Editing a minibinder against a Saprolegniaceae glutaredoxin domain

The target is a glutaredoxin domain-containing protein from Saprolegniaceae.

Target sequence: MMHSIALSRKVVAAACRRMHMEASSSDVTKSAVKELIGASQVVLFSKSYCQFSERVKELFEDMDIQSLTIELDDLDEGAHIQDALRDMTQQCTIPNVFINGKHIGGCESVMKLVKANKLMDTISGDEQAPAHHG

Starting binder sequence: NEEDTEEDKEKIRQALYLLEQQNAGALVGGFIIFLELSMDQQQRVYNKLSEKYGPENEYLKAFREAVKKWLNTDDPEEAIKVLEKELKKVEQ

Folding the sequences together gives this model.
């Protein structure tokens, strides 16, 4: 929905402003990145010229998956965000995908979930498996 | 990454060296090595080249078309053919 996208853009702008005001603070950047990761059910850290990112975007579009896409090459804070993602996840590459706040990985990880027929389960809330007596 | 073998690290270095040479022969050779890498390793090589040369470099444009074909078809031979075709346009 267009409203969901507009709210997500406000969250991105606020996080970028905070990172800019605190100039190069690693802890502030990591805090802002965690906020971004939580801003949407599906979050894609991307660059506009990256074919691997484009492949993930096309896959999401084909499956009617809406994502908050953060184009790092459009942000002054982009390099700092990538550094924080590397520290937090051990992944230094783009695309970098999070679903329901969990680190999924890059293009290969997404494609493996699709091949295993588990991507939609992951998005739909598989992280909260139905409770049963136990 | 921690899962790279020493052989993988050497392939990554060789692919980057060849892909940075800005000529058709080296790009084809580098791309063949690139295709032997895992997709995560491919992302690292691709990301680094894109940062170094930017989107307007004609050799990288050819490389991007080949990567696009590779990702869409999972067919190394078709991707190499695309690269060779695009490189003929660059070096005409």
């Amino acid at each position: 929905m267009m409203h969901s996208i507009a709210l997500s853009r406000k969250v991105v702008a606020a996080a970028c402003r905070r990172m800019h005001m605190e100039a190069s603070s690693s802890d502030v950047t990591k805090s802002a990145v965690k906020e971004l990761i939580g801003a949407s059910q599906v979050v894609l850290f991307s660059k506009s010229y990256c074919q691997f990112s484009e492949r993930v975007k096309e896959l999401f579009e084909d499956m009617d998956i809406q994502s908050l896409t953060i184009e790092l090459d459009d942000l002054d804070e982009g390099a700092h965000i990538q550094d924080a993602l590397r520290d937090m996840t051990q992944q230094c590459t783009i695309p970098n995908v999070f679903i329901n706040g969990k680190h999924i990985g890059g293009c290969e990880s997404v494609m493996k979930l699709v091949k295993a027929n588990k991507l939609m389960d992951t998005i739909s809330g598989d992280e909260q498996a139905p409770a049963h007596h136990g | 990454n921690e899962e790279d073998t020493e052989e993988d690290k050497e392939k990554i270095r060789q692919a980057l060296y060849l892909l940075e040479q800005q000529n058709a022969g080296a790009l084809v050779g580098g791309f063949i090595i690139f295709l032997e890498l895992s997709m995560d390793q491919q992302q690292r090589v691709y990301n680094k080249l894109s940062e170094k040369y930017g989107p307007e470099n004609e050799y990288l444009k050819a490389f991007r078309e080949a990567v696009k074909k590779w990702l869409n078809t999972d067919d190394p031979e078709e991707a190499i053919k695309v690269l060779e075709k695009e490189l003929k346009k660059v070096e005409q």

Every verdict on binding is a prediction, and the structures too are computed rather than measured.

Design 1 makes the edit D40L in the binder's third helix, and the modelled interaction gets weaker. In the starting design, D40 hydrogen bonds through its backbone to target E108, while its carboxylate sits near that residue's negative charge. Leucine removes the charge conflict, but the prediction no longer settles on a reliable placement of the binder, so there are no new contacts to explain the loss. The starting design remains the incumbent.

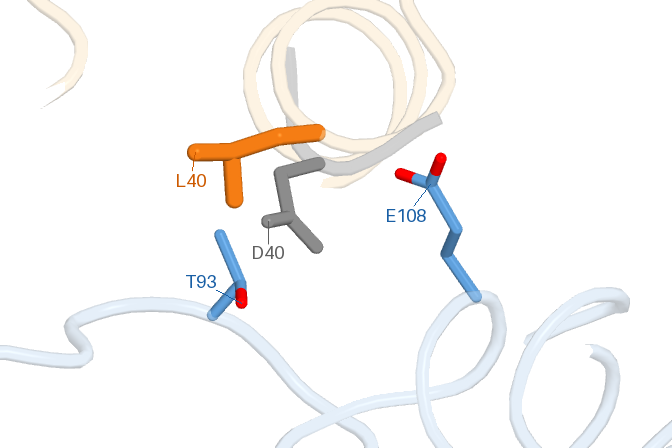
D40L near target T93 and E108, with the old side chain in gray, the new one in orange and target residues in blue. Dashes in these pictures mark polar contacts in a single prediction; the description keeps to bonds found in a majority of the models.

Design 2, N47Y in the same helix, performs about as well as the incumbent in silico. The asparagine hydrogen bonds to the backbone of target I94, in a loop. Tyrosine gives up that bond and leans against target K47, while binder F34 and Q42 lose touch with target F52 and binder D40 is no longer close to the charge of target E108. The gains and losses may roughly cancel. The edit is not kept.

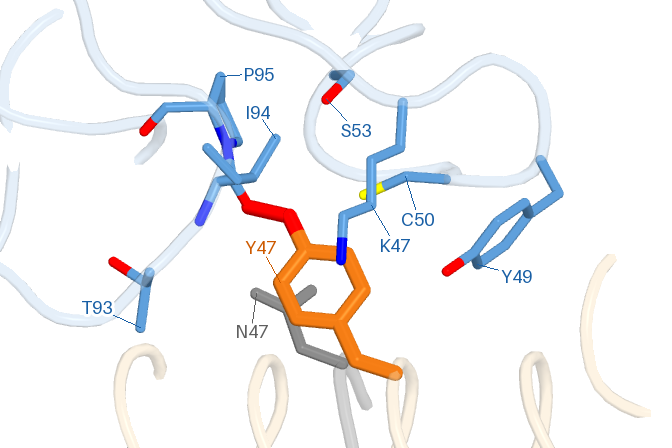
N47Y among target residues including K47, Y49, T93 and I94.

Design 3 introduces N72R in the fourth helix, and the modelled interface improves. The asparagine only grazes target R55 and E58, whereas the longer, positive arginine forms a salt bridge with E58. It also comes near the like charge of R55, a cost that the bridge appears to outweigh. Elsewhere, binder D40 and N47 settle against target E108 and T93 respectively, and binder R64 leaves target Q51. This design becomes the incumbent.

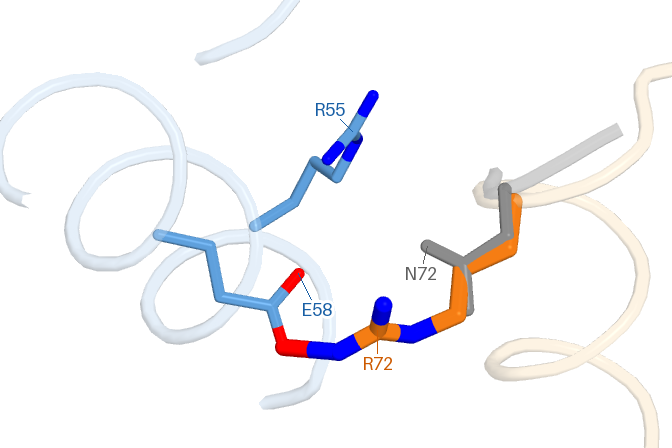
N72R beside target R55 and E58.

Design 4 adds Y46V in the third helix and underperforms the new incumbent in silico. The tyrosine lies against target C50, Q51 and F52 and hydrogen bonds to the target backbone at Y49 and Q51. Valine, short and without a polar group, retains only the contact with F52. Binder D40 also loses its contacts with target E108, although binder R64 returns to Q51. The loss of both ring and hydroxyl is the likely cause, and Y46 stays.

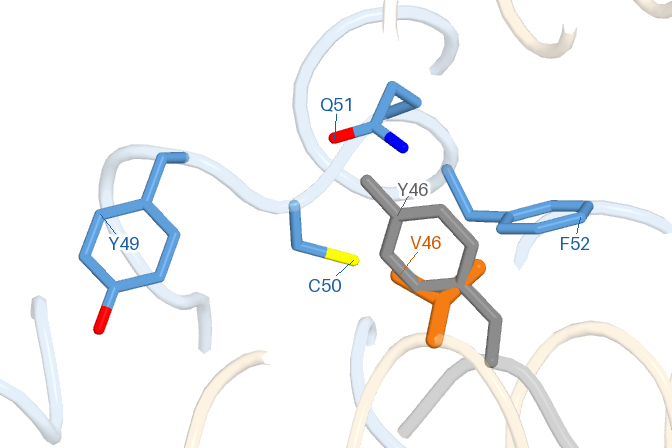
Y46V with target Y49, C50, Q51 and F52.

With L71H in the fourth helix, design 5 leaves the modelled interaction essentially unchanged. Histidine touches the same target residues as leucine: Q51, F52 and R55. Binder R64 picks up target Y49 and binder V67 picks up target Q51, while binder Y46 loses its hydrogen bond to the Q51 backbone. A compact, more polar ring seems to fit here without offering an advantage, so the incumbent keeps its leucine.

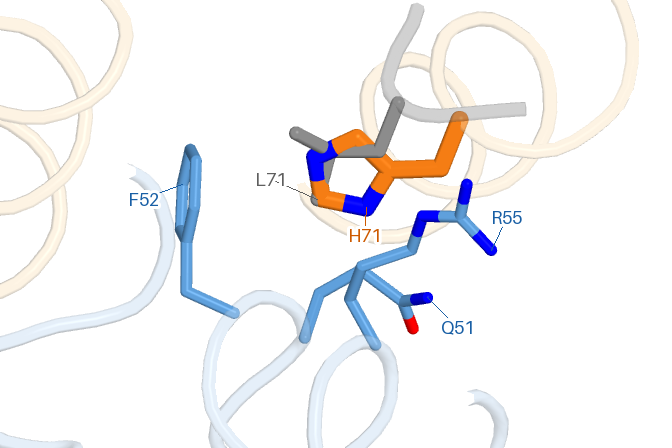
L71H next to target Q51, F52 and R55.

The edit in design 6, Y46I, is computed to be unfavorable. Isoleucine reaches target Q51 and F52, but it loses the tyrosine's contact with C50 and cannot make its hydrogen bonds to the target backbone. Binder K68 gains a salt bridge with target E54, and binder R64 meets Q51. Against that, binder F34 leaves F52 and the backbone bond from binder D40 to target E108 disappears. As with valine, a branched aliphatic group appears to be a poor substitute for tyrosine, and the edit is dropped.

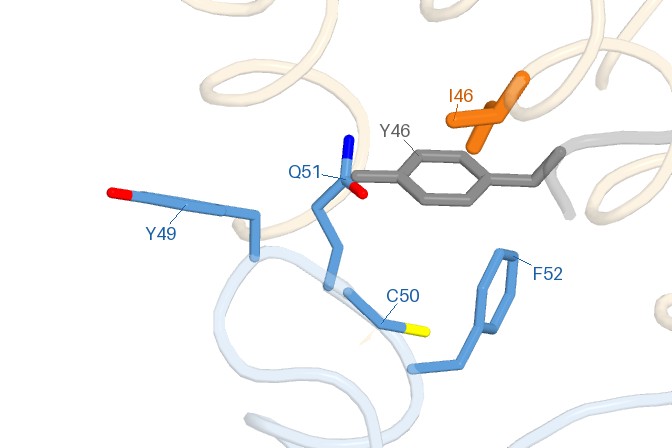
Y46I alongside the target stretch from Y49 to F52.

Design 7 carries L71F, and the modelled interface deteriorates. Phenylalanine still meets target Q51, F52 and R55, so its own partners do not explain the result. The differences lie elsewhere, with binder S50 parting from target Y49 and binder K68 from target Q51. One reading is that a ring larger than histidine's holds the neighboring surfaces apart. L71 is retained.

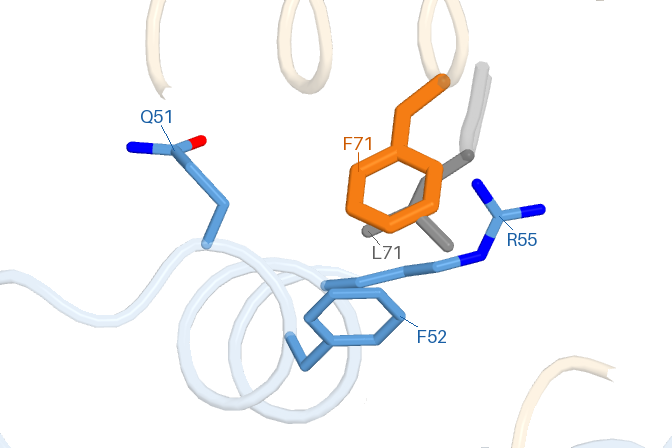
L71F with target Q51, F52 and R55.

In design 8, Q42W in the third helix makes the modelled interaction much weaker. The glutamine is one of the binder side chains gathered around target F52. With tryptophan in its place, no dependable bound arrangement emerges. The bulky indole may not fit in that crowded space, though there are no contacts to confirm this. The incumbent stands.

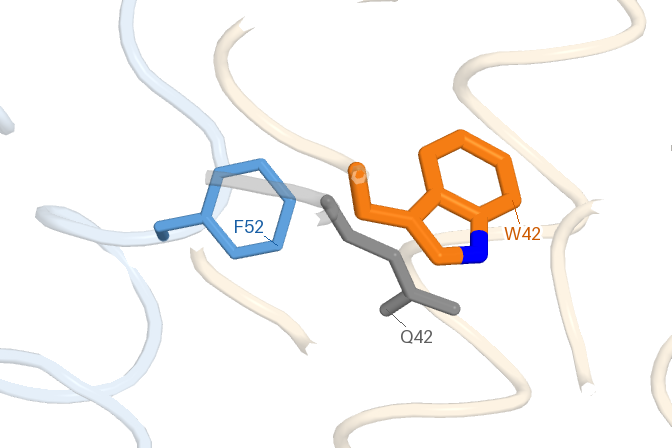
Q42W beside target F52.

Design 9, with K68Q in the fourth helix, underperforms in silico. The lysine rests against target Q51, which the glutamine hardly reaches. Binder D40 also loses its backbone hydrogen bond and other contacts with target E108. Since K68 has no salt bridge in the incumbent, the reach of its long hydrocarbon stem may be what matters, but this edit changes length and charge together. The lysine stays.

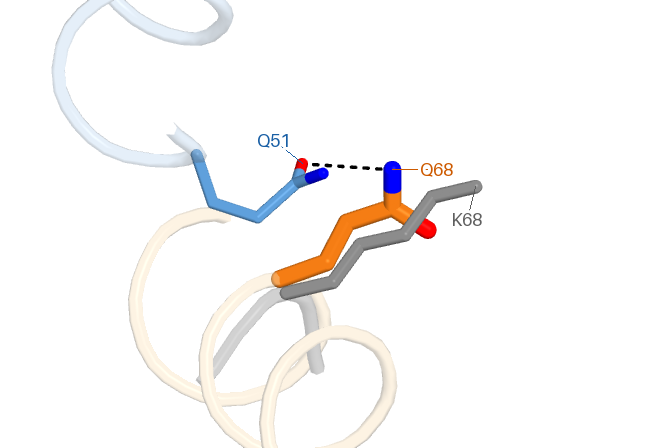
K68Q near target Q51.

Design 10 makes F34W in the second helix and is computed to be about neutral. Tryptophan contacts target F52 as phenylalanine does, which suggests that this position has room for a larger aromatic group. Binder D40 again loses its contacts with target E108, this time without a net penalty, so that loss alone is a doubtful explanation for the earlier setbacks. The edit is not carried forward.

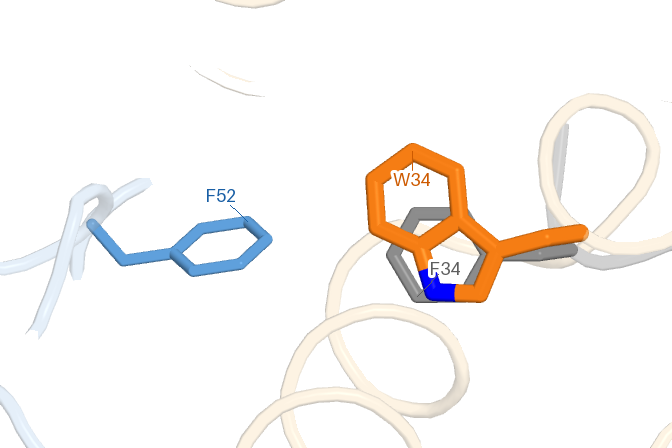
F34W next to target F52.

The modelled interface deteriorates in design 11, which reverses a charge in the third helix with E51R. The glutamate forms a salt bridge with target K47. Arginine cannot pair with that lysine and finds no lasting partner on the target. Binder F34 also slips off target F52, and binder D40 no longer rests on target E108. Losing the complementary charge is the simplest explanation, and the edit is discarded.

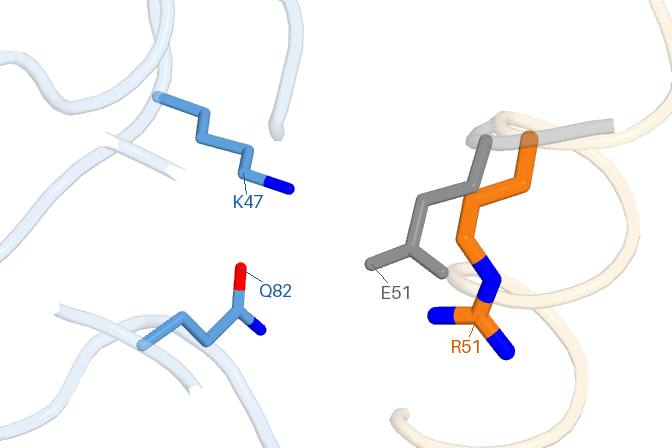
E51R with target K47 and Q82.

Design 12, L71Y, is computed to be strongly unfavorable. Where leucine sits against target Q51, F52 and R55, tyrosine leaves the complex without a trustworthy predicted arrangement. The series at this position suggests a size limit: histidine is tolerated, phenylalanine costs something, and tyrosine costs far more. Polarity alone would not account for that order. The incumbent is unchanged.

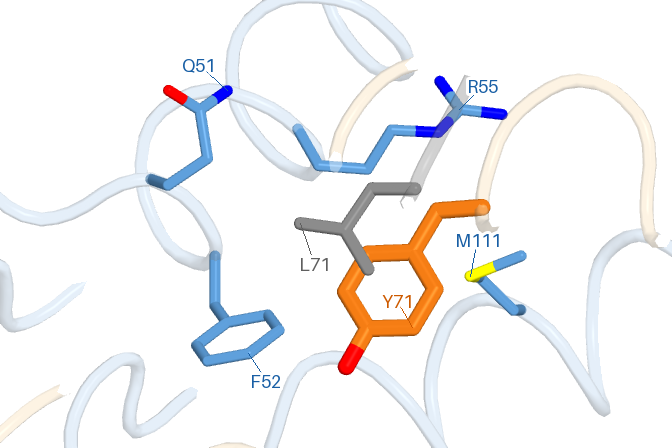
L71Y among target Q51, F52 and R55.

Design 13 removes a hydroxyl with Y46F, and the modelled interaction gets weaker. Phenylalanine preserves the ring's contacts with target C50, Q51 and F52, and binder R64 gains a contact with Q51, but the hydrogen bonds to the target backbone at Y49 and Q51 are gone. This separates the hydroxyl from the ring, as valine and isoleucine could not, and implies that those bonds matter in their own right. Y46 is kept.

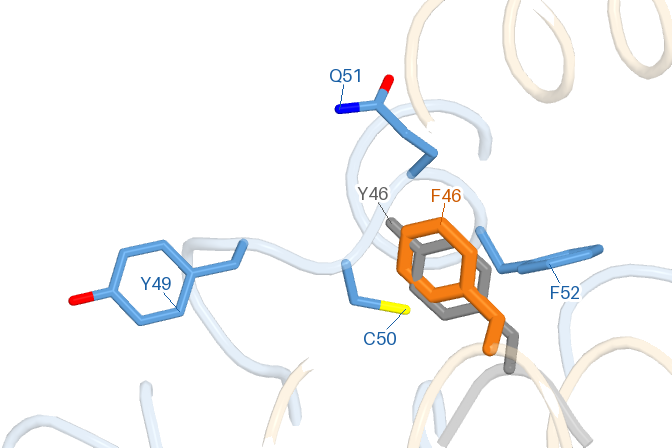
Y46F beside target Y49, C50, Q51 and F52.

Design 14 places Q43E in the third helix and outperforms the incumbent in silico. The glutamine touches target F52, T93, I94 and P95, with hydrogen bonds to T93 and to the backbone of I94, P95 and C107. Glutamate keeps F52 but shifts onto target G106 and C107, bonding to the backbone of C107 and E108. These last residues lie at the start of a target helix, where free backbone NH groups and a partial positive charge typically suit a carboxylate. That may explain why the exchange pays despite the lost loop contacts. Q43E joins N72R in the incumbent.

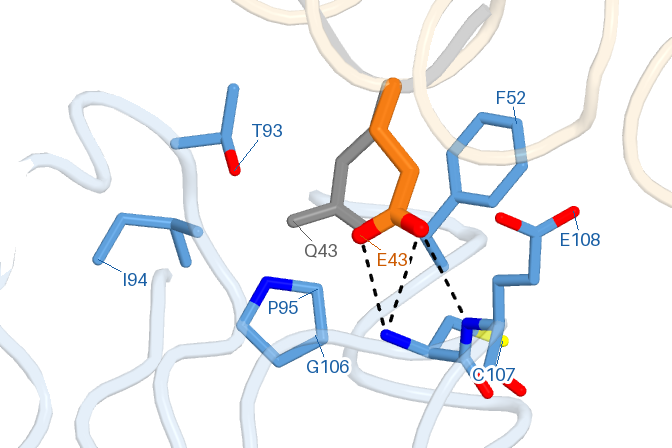
Q43E with target F52, T93 to P95, and G106 to E108.

Design 15 applies Q42V, and the modelled interface deteriorates sharply. Valine still touches target F52, as glutamine does, but binder F34 loses F52, binder M39 loses target C107, and binder D40 moves away from the charge of target E108. These changes only partly explain so large a drop. Valine branches close to the backbone and is a poor helix former, so it may disturb the cluster around F52. Taken with Q42W, this suggests a need for a slender, flexible side chain. Q42 stays.

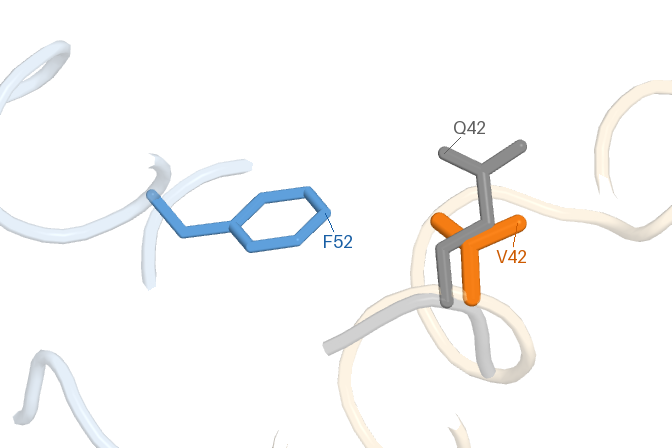
Q42V near target F52.

With E51D, design 16 makes the modelled interaction stronger. Aspartate keeps the glutamate's salt bridge to target K47, and no other contact changes, so the contacts do not explain the gain. The shorter side chain might hold the charge in a better position or give up less freedom on pairing. The edit is carried forward with Q43E and N72R.

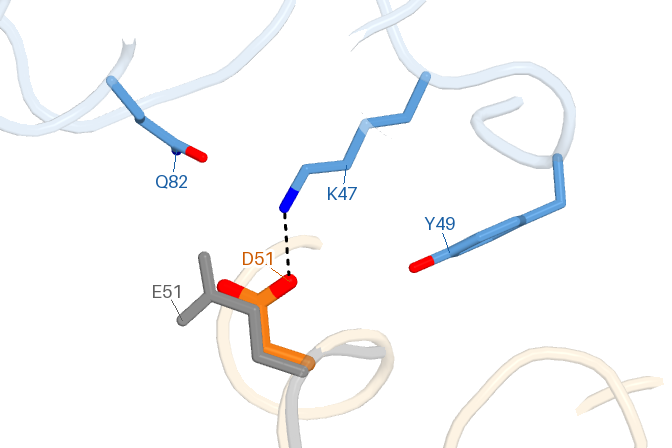
E51D with target K47, Y49 and Q82.

Design 17 makes N57D in a binder loop and comes out level with the incumbent in silico. Neither asparagine nor aspartate has a persistent contact with the target, so the added charge is probably too remote to matter. The edit is not adopted.

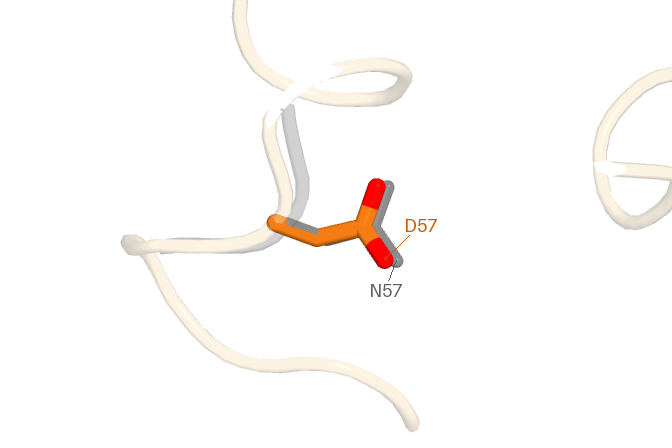
N57D, with no target residue close enough to be drawn.

The best design overall is design 16, which combines Q43E, E51D and N72R. It outperforms the starting design in silico by a wide margin, and its interface is predicted with confidence.

Final binder sequence: NEEDTEEDKEKIRQALYLLEQQNAGALVGGFIIFLELSMDQQERVYNKLSDKYGPENEYLKAFREAVKKWLRTDDPEEAIKVLEKELKKVEQ

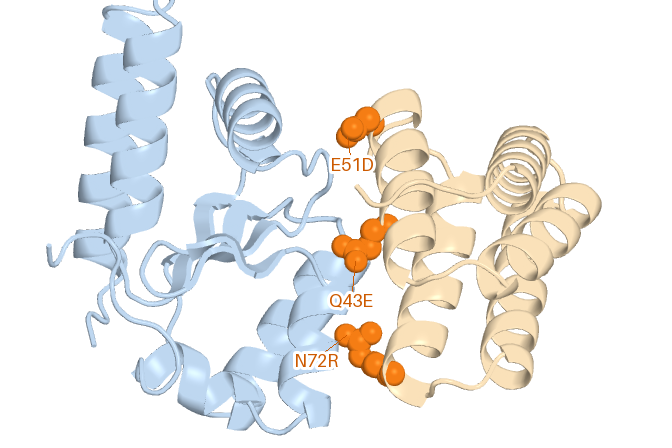
The whole final complex, with the target in pale blue, the binder in pale orange and the side chains from Q43E, E51D and N72R as orange spheres.

The predictions favor a binder that closely surrounds target F52, here using F34, M39, Q42, E43, Y46, V67 and L71. Fit within this group seems to matter more than added hydrophobic bulk. Binder position 34 accepts phenylalanine or tryptophan, position 42 does best with glutamine among the residues tried, and position 71 suits a medium-sized side chain such as leucine or histidine.

They also favor side chains that hydrogen bond to the target's backbone. Tyrosine at binder position 46 supplies both a ring and a hydroxyl for the target stretch from Y49 to F52, and glutamate at binder position 43 meets the start of the target helix at C107 and E108. Around this core, the models prefer complementary charges: an acid at binder position 51, ideally aspartate, for target K47, and arginine at binder position 72 for target E58.

The changes to avoid, by these predictions, are above all tryptophan or valine at binder position 42 and tyrosine at 71. Smaller but clear computed penalties follow from phenylalanine at 71, leucine at 40, glutamine at 68, arginine at 51, and replacing Y46 with a side chain that lacks its hydroxyl.